# Designing an antibody Fv against a glucose-specific PTS component

The target is the PTS system glucose-specific EIICB component from Actinomycetes, possibly a single domain of it.

Target sequence: MSKADEIVAGLGGATNITDLEACITRLRTEVDDPSLVDDAALRAAGAHGVVRSGTVVQVVVGPEADNLCDDIRDLL

Starting Fv, numbered sequentially along each chain: VH: QVQLQQSGAELMKPGASVKISCKATGYTYDDIDIEWVKQRPGHGLEWIGEIILQVGFTNYNEKFKGKATFTADTSSNTAYMQLSSLTSEDSAVYYCARLIDTPDLLNLYWGQGTSVTVSS VL: DIKMTQSPSSMYASLGERVTITCKASQDIKNKLSWFQQKPGKSPKTLIYRATNLDDGVPSRFSGSGSGQDYSLTISSLEYEDMGIYYCLQISRSPGTFGSGTKLEIK

Computed backbone of the complex, before any changes:
């Protein structure tokens, strides 16, 4: 599975992701059900960390964030 | 409301190092992402890099690698930037800015700035 | 690095005029653009985030528009307090990059 596939799975699957954008080193996502988000799976996929605020889930991925965001959009 | 308080102005000699602090006070979120920005007259605004305090992640503009070093004290919500091997080109106002990312908001809140002057 | 081309570099306008400032990115920045106002001796103040969203406490005469590579800040009716320097910033890709600024003066 690609890094993009693993991140989508860790965010609870494509249908759980309601918004997605990149910000320098972060993937900023909004999810429908935050309880489906698996922080350990996201770190295993290569995230440096996961920052949560309600339905907003930010995955810290480093400088490749914009390219990874494009890859994830192709899966949605 | 979010407030950033930076340390005071610094007058430095060439070759020295300086450490600027940026403390987040008032209402704060658990996640603290601090962006560092340099401003010189005639050179506009330059992004130096960022530190995400809870995660311990740092990212530097390549132009500033080896010049700037970010550290943090998460217990006091304070970010630090050290500038090494100072030259006259390091004379500037340095801002920290907090990136806040919540539902409906992806925004920067700026500190008051810290003037660094490097003189002969 | 994404280059941000901001124009004009300076301008004079009359009270009540409609003012437009533009930023063009060297590639698609997917609306990850903010506009800031800086008055002399002060830190920048955010006006617009994500290209079009007005920050809290910013007067409604300010608006942002655009997408892709082309973005604009508009002041619908210029007021005396609007004098200052305006900057755009992209945060779509590392490193974040600023426009060169627009100095707005009232004649």
């Amino acid at each position: 599975m690609s890094k993009a596939d693993e991140i989508v799975a860790g965010l609870g699957g494509a249908t759980n992701i309601t918004d997605l954008e990149a910000c320098i080193t972060r993937l900023r996502t909004e999810v429908d059900d935050p309880s489906l988000v698996d922080d350990a799976a996201l770190r295993a996929a290569g995230a440096h960390g996961v920052v949560r605020s309600g339905t907003v889930v930010q995955v810290v991925v480093g400088p490749e964030a914009d390219n990874l965001c494009d890859d994830i959009r192709d899966l949605l | 409301q979010v407030q950033l308080q930076q340390s005071g102005a610094e007058l430095m000699k060439p070759g020295a190092s300086v450490k600027i602090s940026c403390k987040a006070t008032g209402y704060t979120y658990d996640d603290i992402d601090i962006e560092w920005v340099k401003q010189r007259p005639g050179h506009g605004l330059e992004w130096i890099g960022e530190i995400i305090l809870q995660v311990g992640f740092t990212n530097y503009n390549e132009k500033f690698k080896g010049k700037a070093t970010f550290t943090a004290d998460t217990s006091s919500n304070t970010a630090y930037m050290q500038l090494s091997s100072l030259t006259s080109e390091d004379s500037a106002v340095y801002y920290c800015a907090r990136l806040i990312d919540t539902p409906d908001l992806l925004n920067l809140y700026w500190g008051q700035g810290t003037s660094v002057t490097v003189s002969s | 690095d994404i280059k941000m081309t901001q124009s004009p570099s300076s301008m004079y306008a009359s009270l009540g005029e409609r003012v437009t400032i533009t930023c063009k990115a060297s590639q698609d920045i997917k609306n990850k653009l903010s506009w800031f106002q800086q008055k002399p001796g002060k830190s920048p103040k955010t006006l617009i985030y994500r290209a079009t969203n007005l920050d809290d406490g910013v007067p409604s005469r300010f608006s942002g528009s655009g997408s892709g590579q082309d973005y604009s800040l508009t002041i619908s009716s210029l007021e005396y307090e609007d004098m200052g320097i305006y900057y755009c910033l992209q945060i779509s890709r590392s490193p974040g990059t600023f426009g060169s600024g627009t100095k707005l003066e009232i004649k």

All structures and binding outcomes here are computed, not measured.

## VH Leu106Phe + VL Arg50Tyr + VL Ile91Thr + VL Ser94Phe

VH Leu106 touches target Cys23, VL Arg50 pairs with target Glu21, VL Ile91 contacts target Cys23 and Ile24, and VL Ser94 meets target Pro63. How does replacing them together fare?

Prediction: Computed binding goes down. VL Phe94 reaches target Ile24, but the Arg50 salt bridge disappears and neither replaced Cys23 contact survives. These losses may explain the result, though no replacement can be singled out.

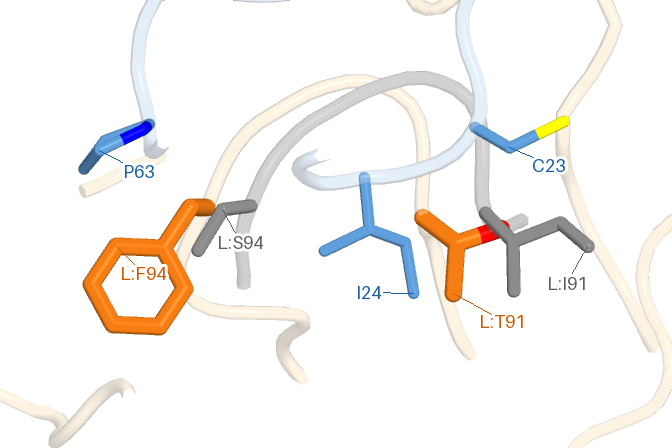
VL Ser94Phe and Ile91Thr near target Cys23, Ile24 and Pro63, with old side chains gray, new ones orange and target residues blue. Only one of the repeated predictions is pictured each time, with dashes for its possible hydrogen bonds; only those that persist from model to model count as bonds in the text.

## VH Pro103Ala

This CDR-H3 proline rests against target Val56. Does its ring matter?

Prediction: The score is essentially unchanged. Alanine only grazes target Arg28 and Glu30, so the Val56 contact seems dispensable.

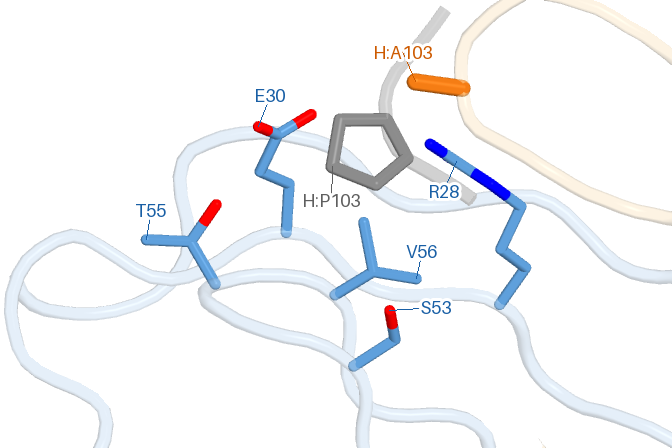
VH Pro103Ala with target Arg28, Glu30 and Val56.

## VL Ile91Phe

In CDR-L3, Ile91 lies against target Cys23 and Ile24, making a backbone hydrogen bond with the latter. What does an aromatic ring do here?

Prediction: Computed binding holds steady. Phenylalanine keeps only the Ile24 packing, which may be enough.

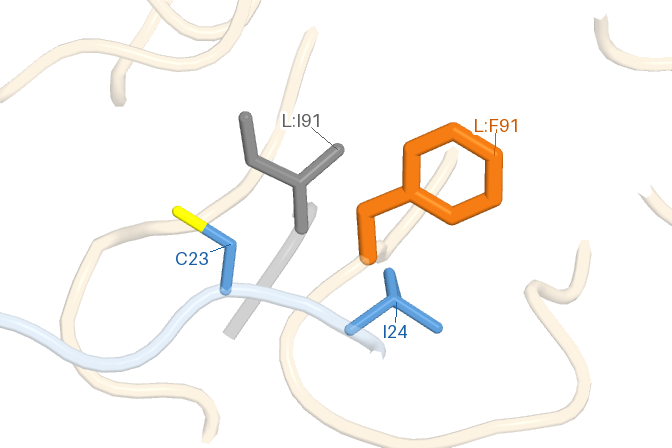
VL Ile91Phe with target Cys23 and Ile24.

## VH Asn59Tyr

Asn59, in CDR-H2, touches target Thr25. What follows from a larger side chain?

Prediction: The mutant ties with the parent sequence in silico. Tyrosine also reaches target Pro63, but VH Thr102 loses its backbone hydrogen bond to target Arg28, possibly offsetting that.

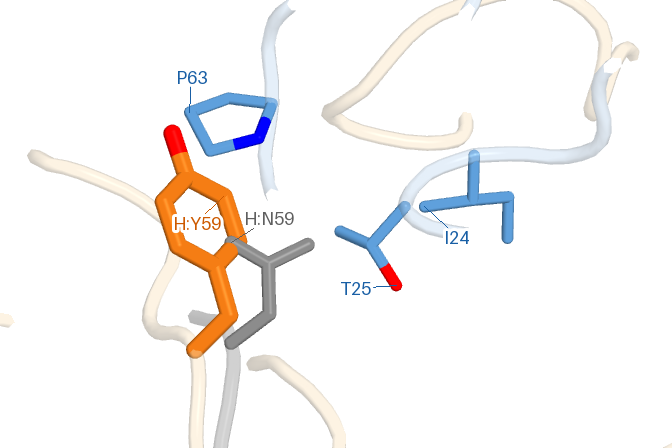
VH Asn59Tyr with target Thr25 and Pro63.

## VH Phe57Tyr

This CDR-H2 ring sits against target Thr25, His48, Val60 and Gly62. How does an added hydroxyl affect it?

Prediction: There is no clear predicted change. Tyrosine keeps all but the Gly62 contact, suggesting that either ring suits this patch.

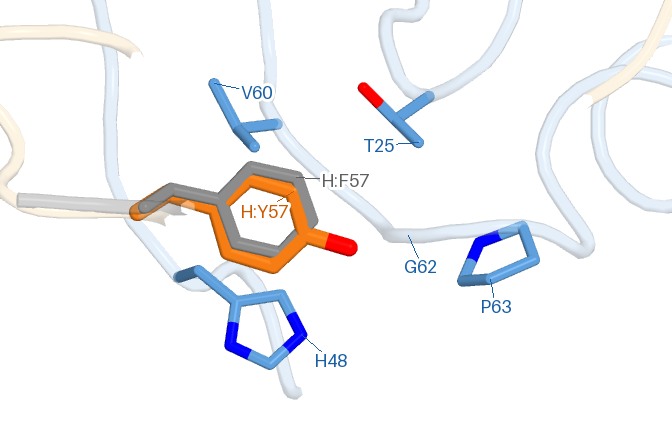
VH Phe57Tyr with target Thr25, His48, Val60 and Gly62.

## VH Phe57Asp + VH Pro103Ser + VL Lys30Tyr + VL Ser94Arg

VH Phe57 covers the target's Val60 patch, VH Pro103 touches target Val56, VL Lys30 pairs with target Asp66 and Asp70, and VL Ser94 meets target Pro63. What happens when charges are redistributed?

Prediction: The mutant is inferior by the score. It docks differently, with VH Asp57 pairing with target Arg43 and VL Tyr30 hydrogen-bonding to target Glu64. Losing both the ring and the lysine's salt bridges may undermine the original pose, but their effects cannot be separated.

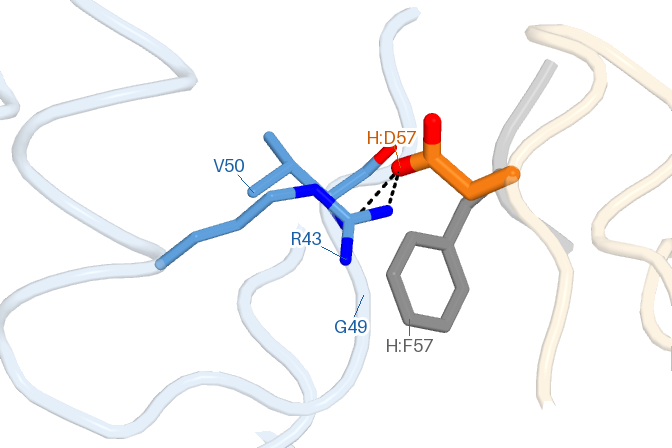
VH Phe57Asp with target Arg43, Gly49 and Val50, the old binder laid onto the new pose.

## VH Phe57Ile

Phe57 spans target Thr25, His48, Val60 and Gly62. Can a branched hydrophobic side chain do the same job?

Prediction: Computed binding goes down sharply. Isoleucine keeps His48 and Val60 but misses Thr25 and Gly62, and VH Val55 leaves target Gly49. Since tyrosine is tolerated, the patch probably needs a broad, flat ring.

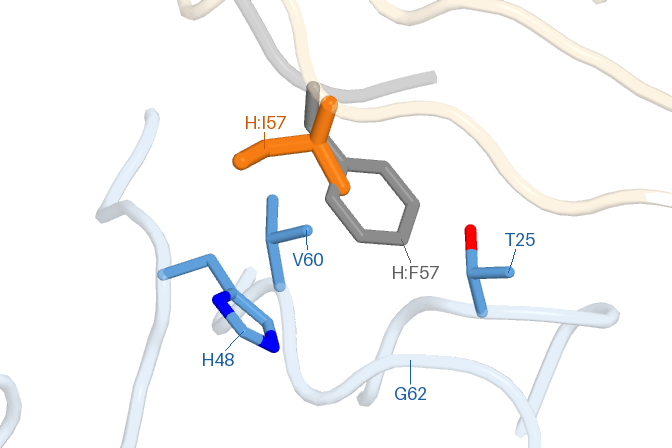
VH Phe57Ile with target Thr25, His48, Val60 and Gly62.

## VL Ser92Asn

Ser92, in CDR-L3, hydrogen-bonds to target Asp66. How does an amide compare with its hydroxyl?

Prediction: This is a predicted gain, and the mutant becomes the parent sequence. Asn92 keeps the Asp66 bond and adds a backbone hydrogen bond with target Ile24, plausibly seating the loop more firmly.

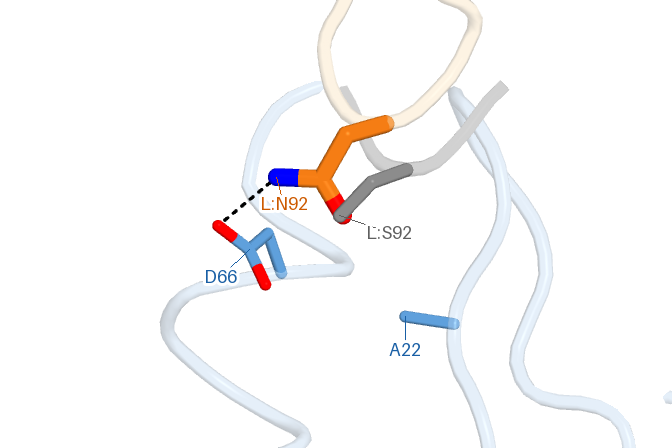
VL Ser92Asn with target Ala22 and Asp66.

## VL Arg93Asp

Neighboring Arg93 forms a salt bridge with target Asp66 and a hydrogen bond with target Asn67. What does reversing its charge do?

Prediction: The replacement is predicted to impair binding. Both bonds vanish, as does the backbone bond from VL Asn92 to target Ile24. Aspartate sits near Asp66, and the like charges probably repel.

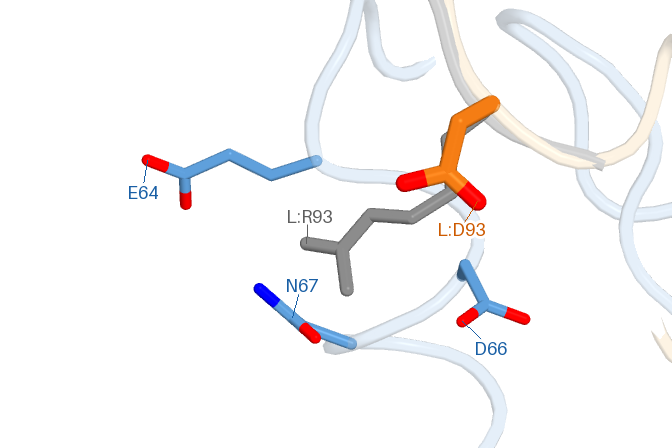
VL Arg93Asp with target Glu64, Asp66 and Asn67.

## VH Asp31Pro

Asp31, in CDR-H1, leans on target Val51. How does proline fare there?

Prediction: The mutant outperforms the parent sequence in silico and takes its place. Proline touches target Arg26 as well as Val51. An uncharged residue may suit the nonpolar valine better than a carboxylate does.

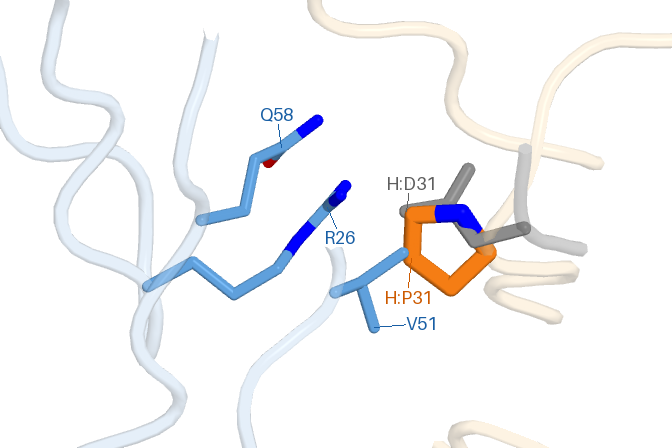
VH Asp31Pro with target Arg26, Val51 and Gln58.

## VH Leu99Phe

Leu99, in CDR-H3, only brushes target Cys23 and Arg26. What does extra bulk bring?

Prediction: The result is a predicted loss. Phenylalanine finds no stable partner, while VH Asp33 and Ile52 stop packing against target Arg26. The ring may displace its neighbors.

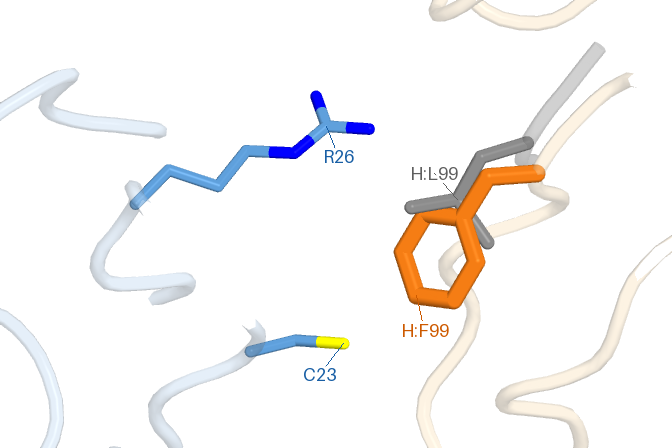
VH Leu99Phe with target Cys23 and Arg26.

## VH Asp101Phe

This CDR-H3 aspartate forms a salt bridge with target Arg28 and a backbone hydrogen bond with target Gln58. What comes of trading its charge for a ring?

Prediction: Computed binding goes up, and Phe101 joins the parent sequence. It spreads across target Glu21, Ala22, Cys23, Arg26 and Arg28, while VH Leu99 gains a backbone bond to Arg26. Covering this surface, including the arginines' long side chains, apparently outweighs the salt bridge.

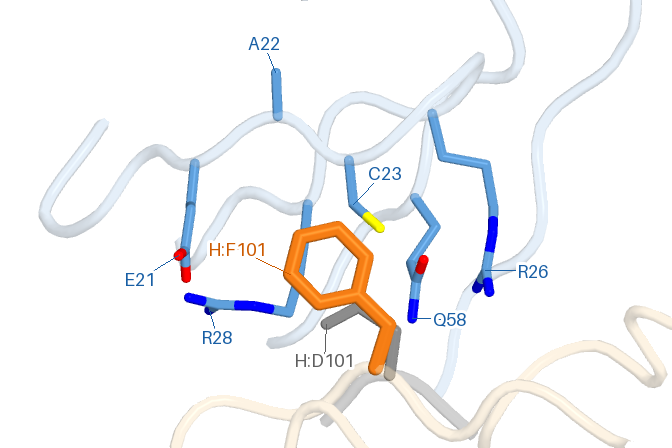
VH Asp101Phe with target Glu21, Ala22, Cys23, Arg26 and Arg28.

## VH Gln54Glu + VH Pro103Ala + VL Ile91Val + VL Gly96Ala

VH Gln54 grazes target Val51, and VH Pro103 now rests on target Arg28. VL Ile91 contacts target Cys23 and Ile24, while VL Gly96 skims the latter. What do these modest replacements do together?

Prediction: The mutant is superior by the score, and all its replacements are carried forward. VL Val91 preserves isoleucine's contacts and the others touch the target only lightly. The contacts do not explain the gain, and no single replacement can be credited.

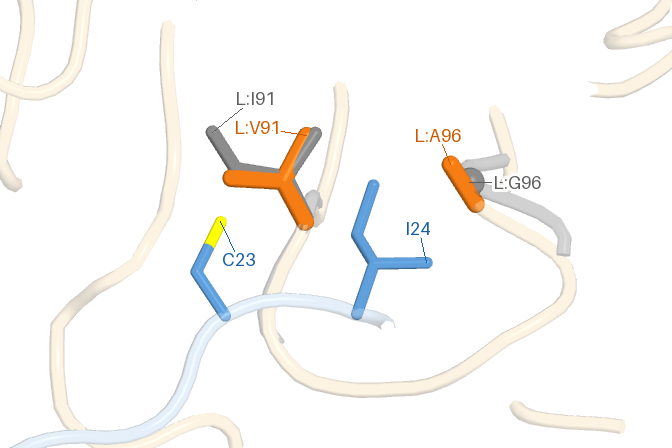
VL Ile91Val and Gly96Ala with target Cys23 and Ile24.

## VH Pro31Gly

Pro31 now touches target Val51 and Gln58. What if its side chain goes?

Prediction: Computed binding stays about level, and proline is retained. Glycine makes no lasting contact, hinting that the earlier gain owes more to removing aspartate than to proline's packing.

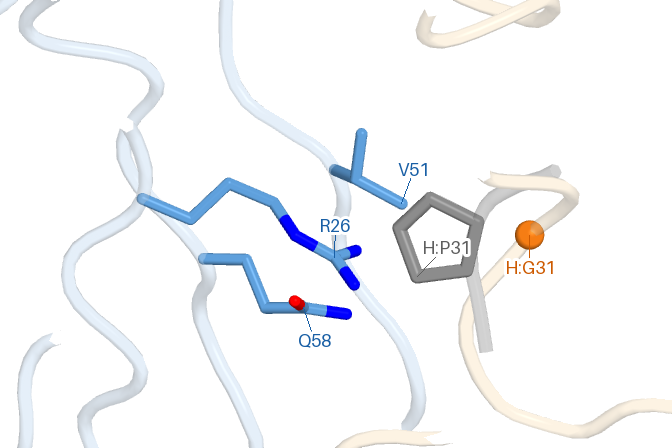
VH Pro31Gly with target Arg26, Val51 and Gln58.

## VH Ala103Glu

Ala103 sits at the fringe of target Asp19 and Arg28. How is a negative charge received?

Prediction: The score hardly moves, so alanine stays. Glutamate lies near the like charges of target Asp19 and Glu30, perhaps exposed enough for water to screen them.

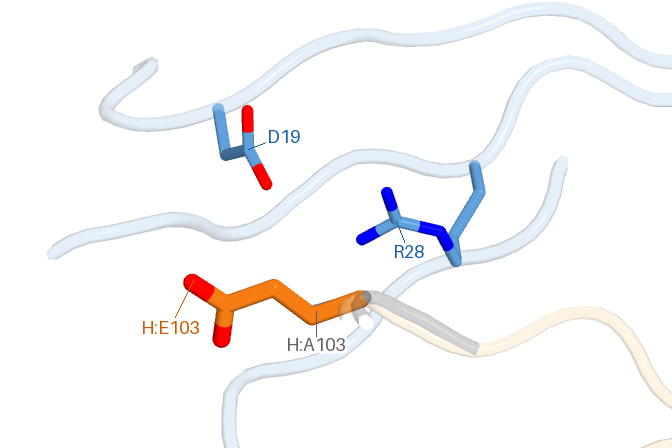
VH Ala103Glu with target Asp19 and Arg28.

## VH Phe101Lys

Phe101 covers target Glu21, Ala22, Cys23, Arg26 and Arg28. How does a flexible, positive side chain compare?

Prediction: The predicted loss is large. Lysine reaches only Cys23 and Arg26, and VH Asp30 loses its salt bridge to that arginine. Reduced coverage and repulsion from Arg26 probably both contribute.

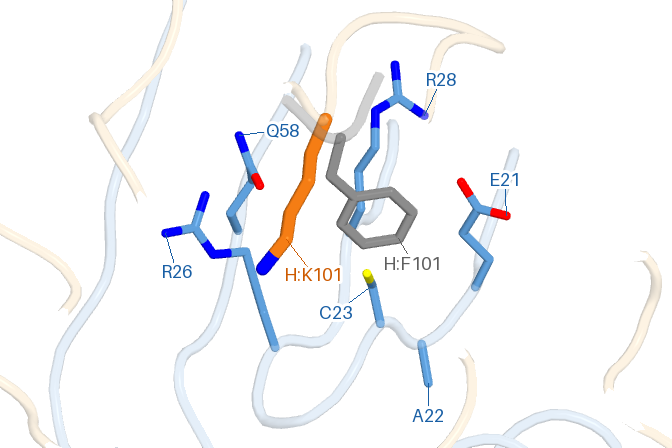
VH Phe101Lys with target Glu21, Cys23, Arg26 and Arg28.

## VH Phe101Trp

Phe101 lies across the target surface between Glu21 and Arg28. What does a larger ring do?

Prediction: The mutant matches the parent sequence in silico, and phenylalanine stays. Tryptophan adds packing on target Leu27 and a hydrogen bond to target Glu21. However, the bonds from VH Asp30 and Leu99 to target Arg26 lapse, possibly cancelling the benefit.

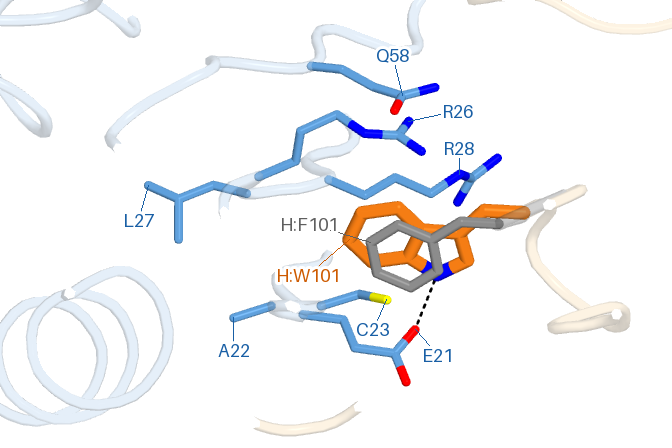
VH Phe101Trp with target Glu21, Arg26, Leu27 and Arg28.

## The resulting design

The best design carries VH Asp31Pro + Gln54Glu + Asp101Phe + Pro103Ala and VL Ile91Val + Ser92Asn + Gly96Ala. It far outperforms the starting Fv in silico, with a confidently modelled interface.

Final sequence: VH: QVQLQQSGAELMKPGASVKISCKATGYTYDPIDIEWVKQRPGHGLEWIGEIILEVGFTNYNEKFKGKATFTADTSSNTAYMQLSSLTSEDSAVYYCARLIFTADLLNLYWGQGTSVTVSS VL: DIKMTQSPSSMYASLGERVTITCKASQDIKNKLSWFQQKPGKSPKTLIYRATNLDDGVPSRFSGSGSGQDYSLTISSLEYEDMGIYYCLQVNRSPATFGSGTKLEIK

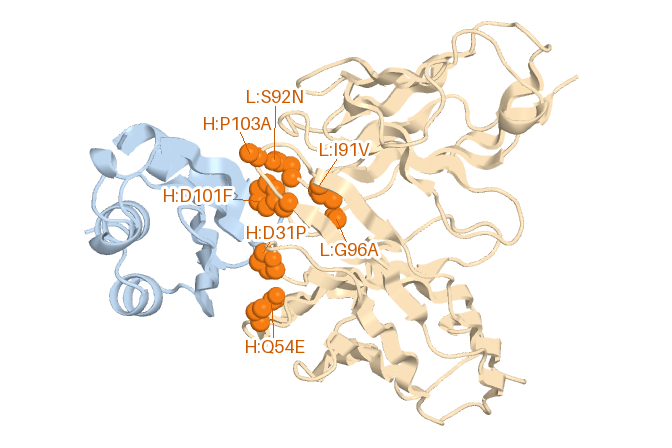
The final complex, with the target pale blue, the binder pale orange and side chains that differ from the start as orange spheres.

## What this target wants

The predictions favor aromatic rings at two sites: phenylalanine or tyrosine at VH 57, over target Thr25, His48 and Val60, and phenylalanine or tryptophan at VH 101, over target Cys23, Arg26 and Arg28.

They also favor arginine at VL 93 facing target Asp66, beside an asparagine at VL 92 that hydrogen-bonds to target Asp66 and Ile24. The final model further pairs VL Lys30 with target Asp66 and Asp70, VL Lys32 and Arg50 with target Glu21, and VH Asp30 and Asp33 with target Arg26, though none of these is tested alone.

VL 91 accepts several hydrophobic side chains, VH 31 suits proline or glycine, and VH 103 is permissive. The predictions argue against isoleucine at VH 57, phenylalanine at VH 99, lysine at VH 101 and aspartate at VL 93.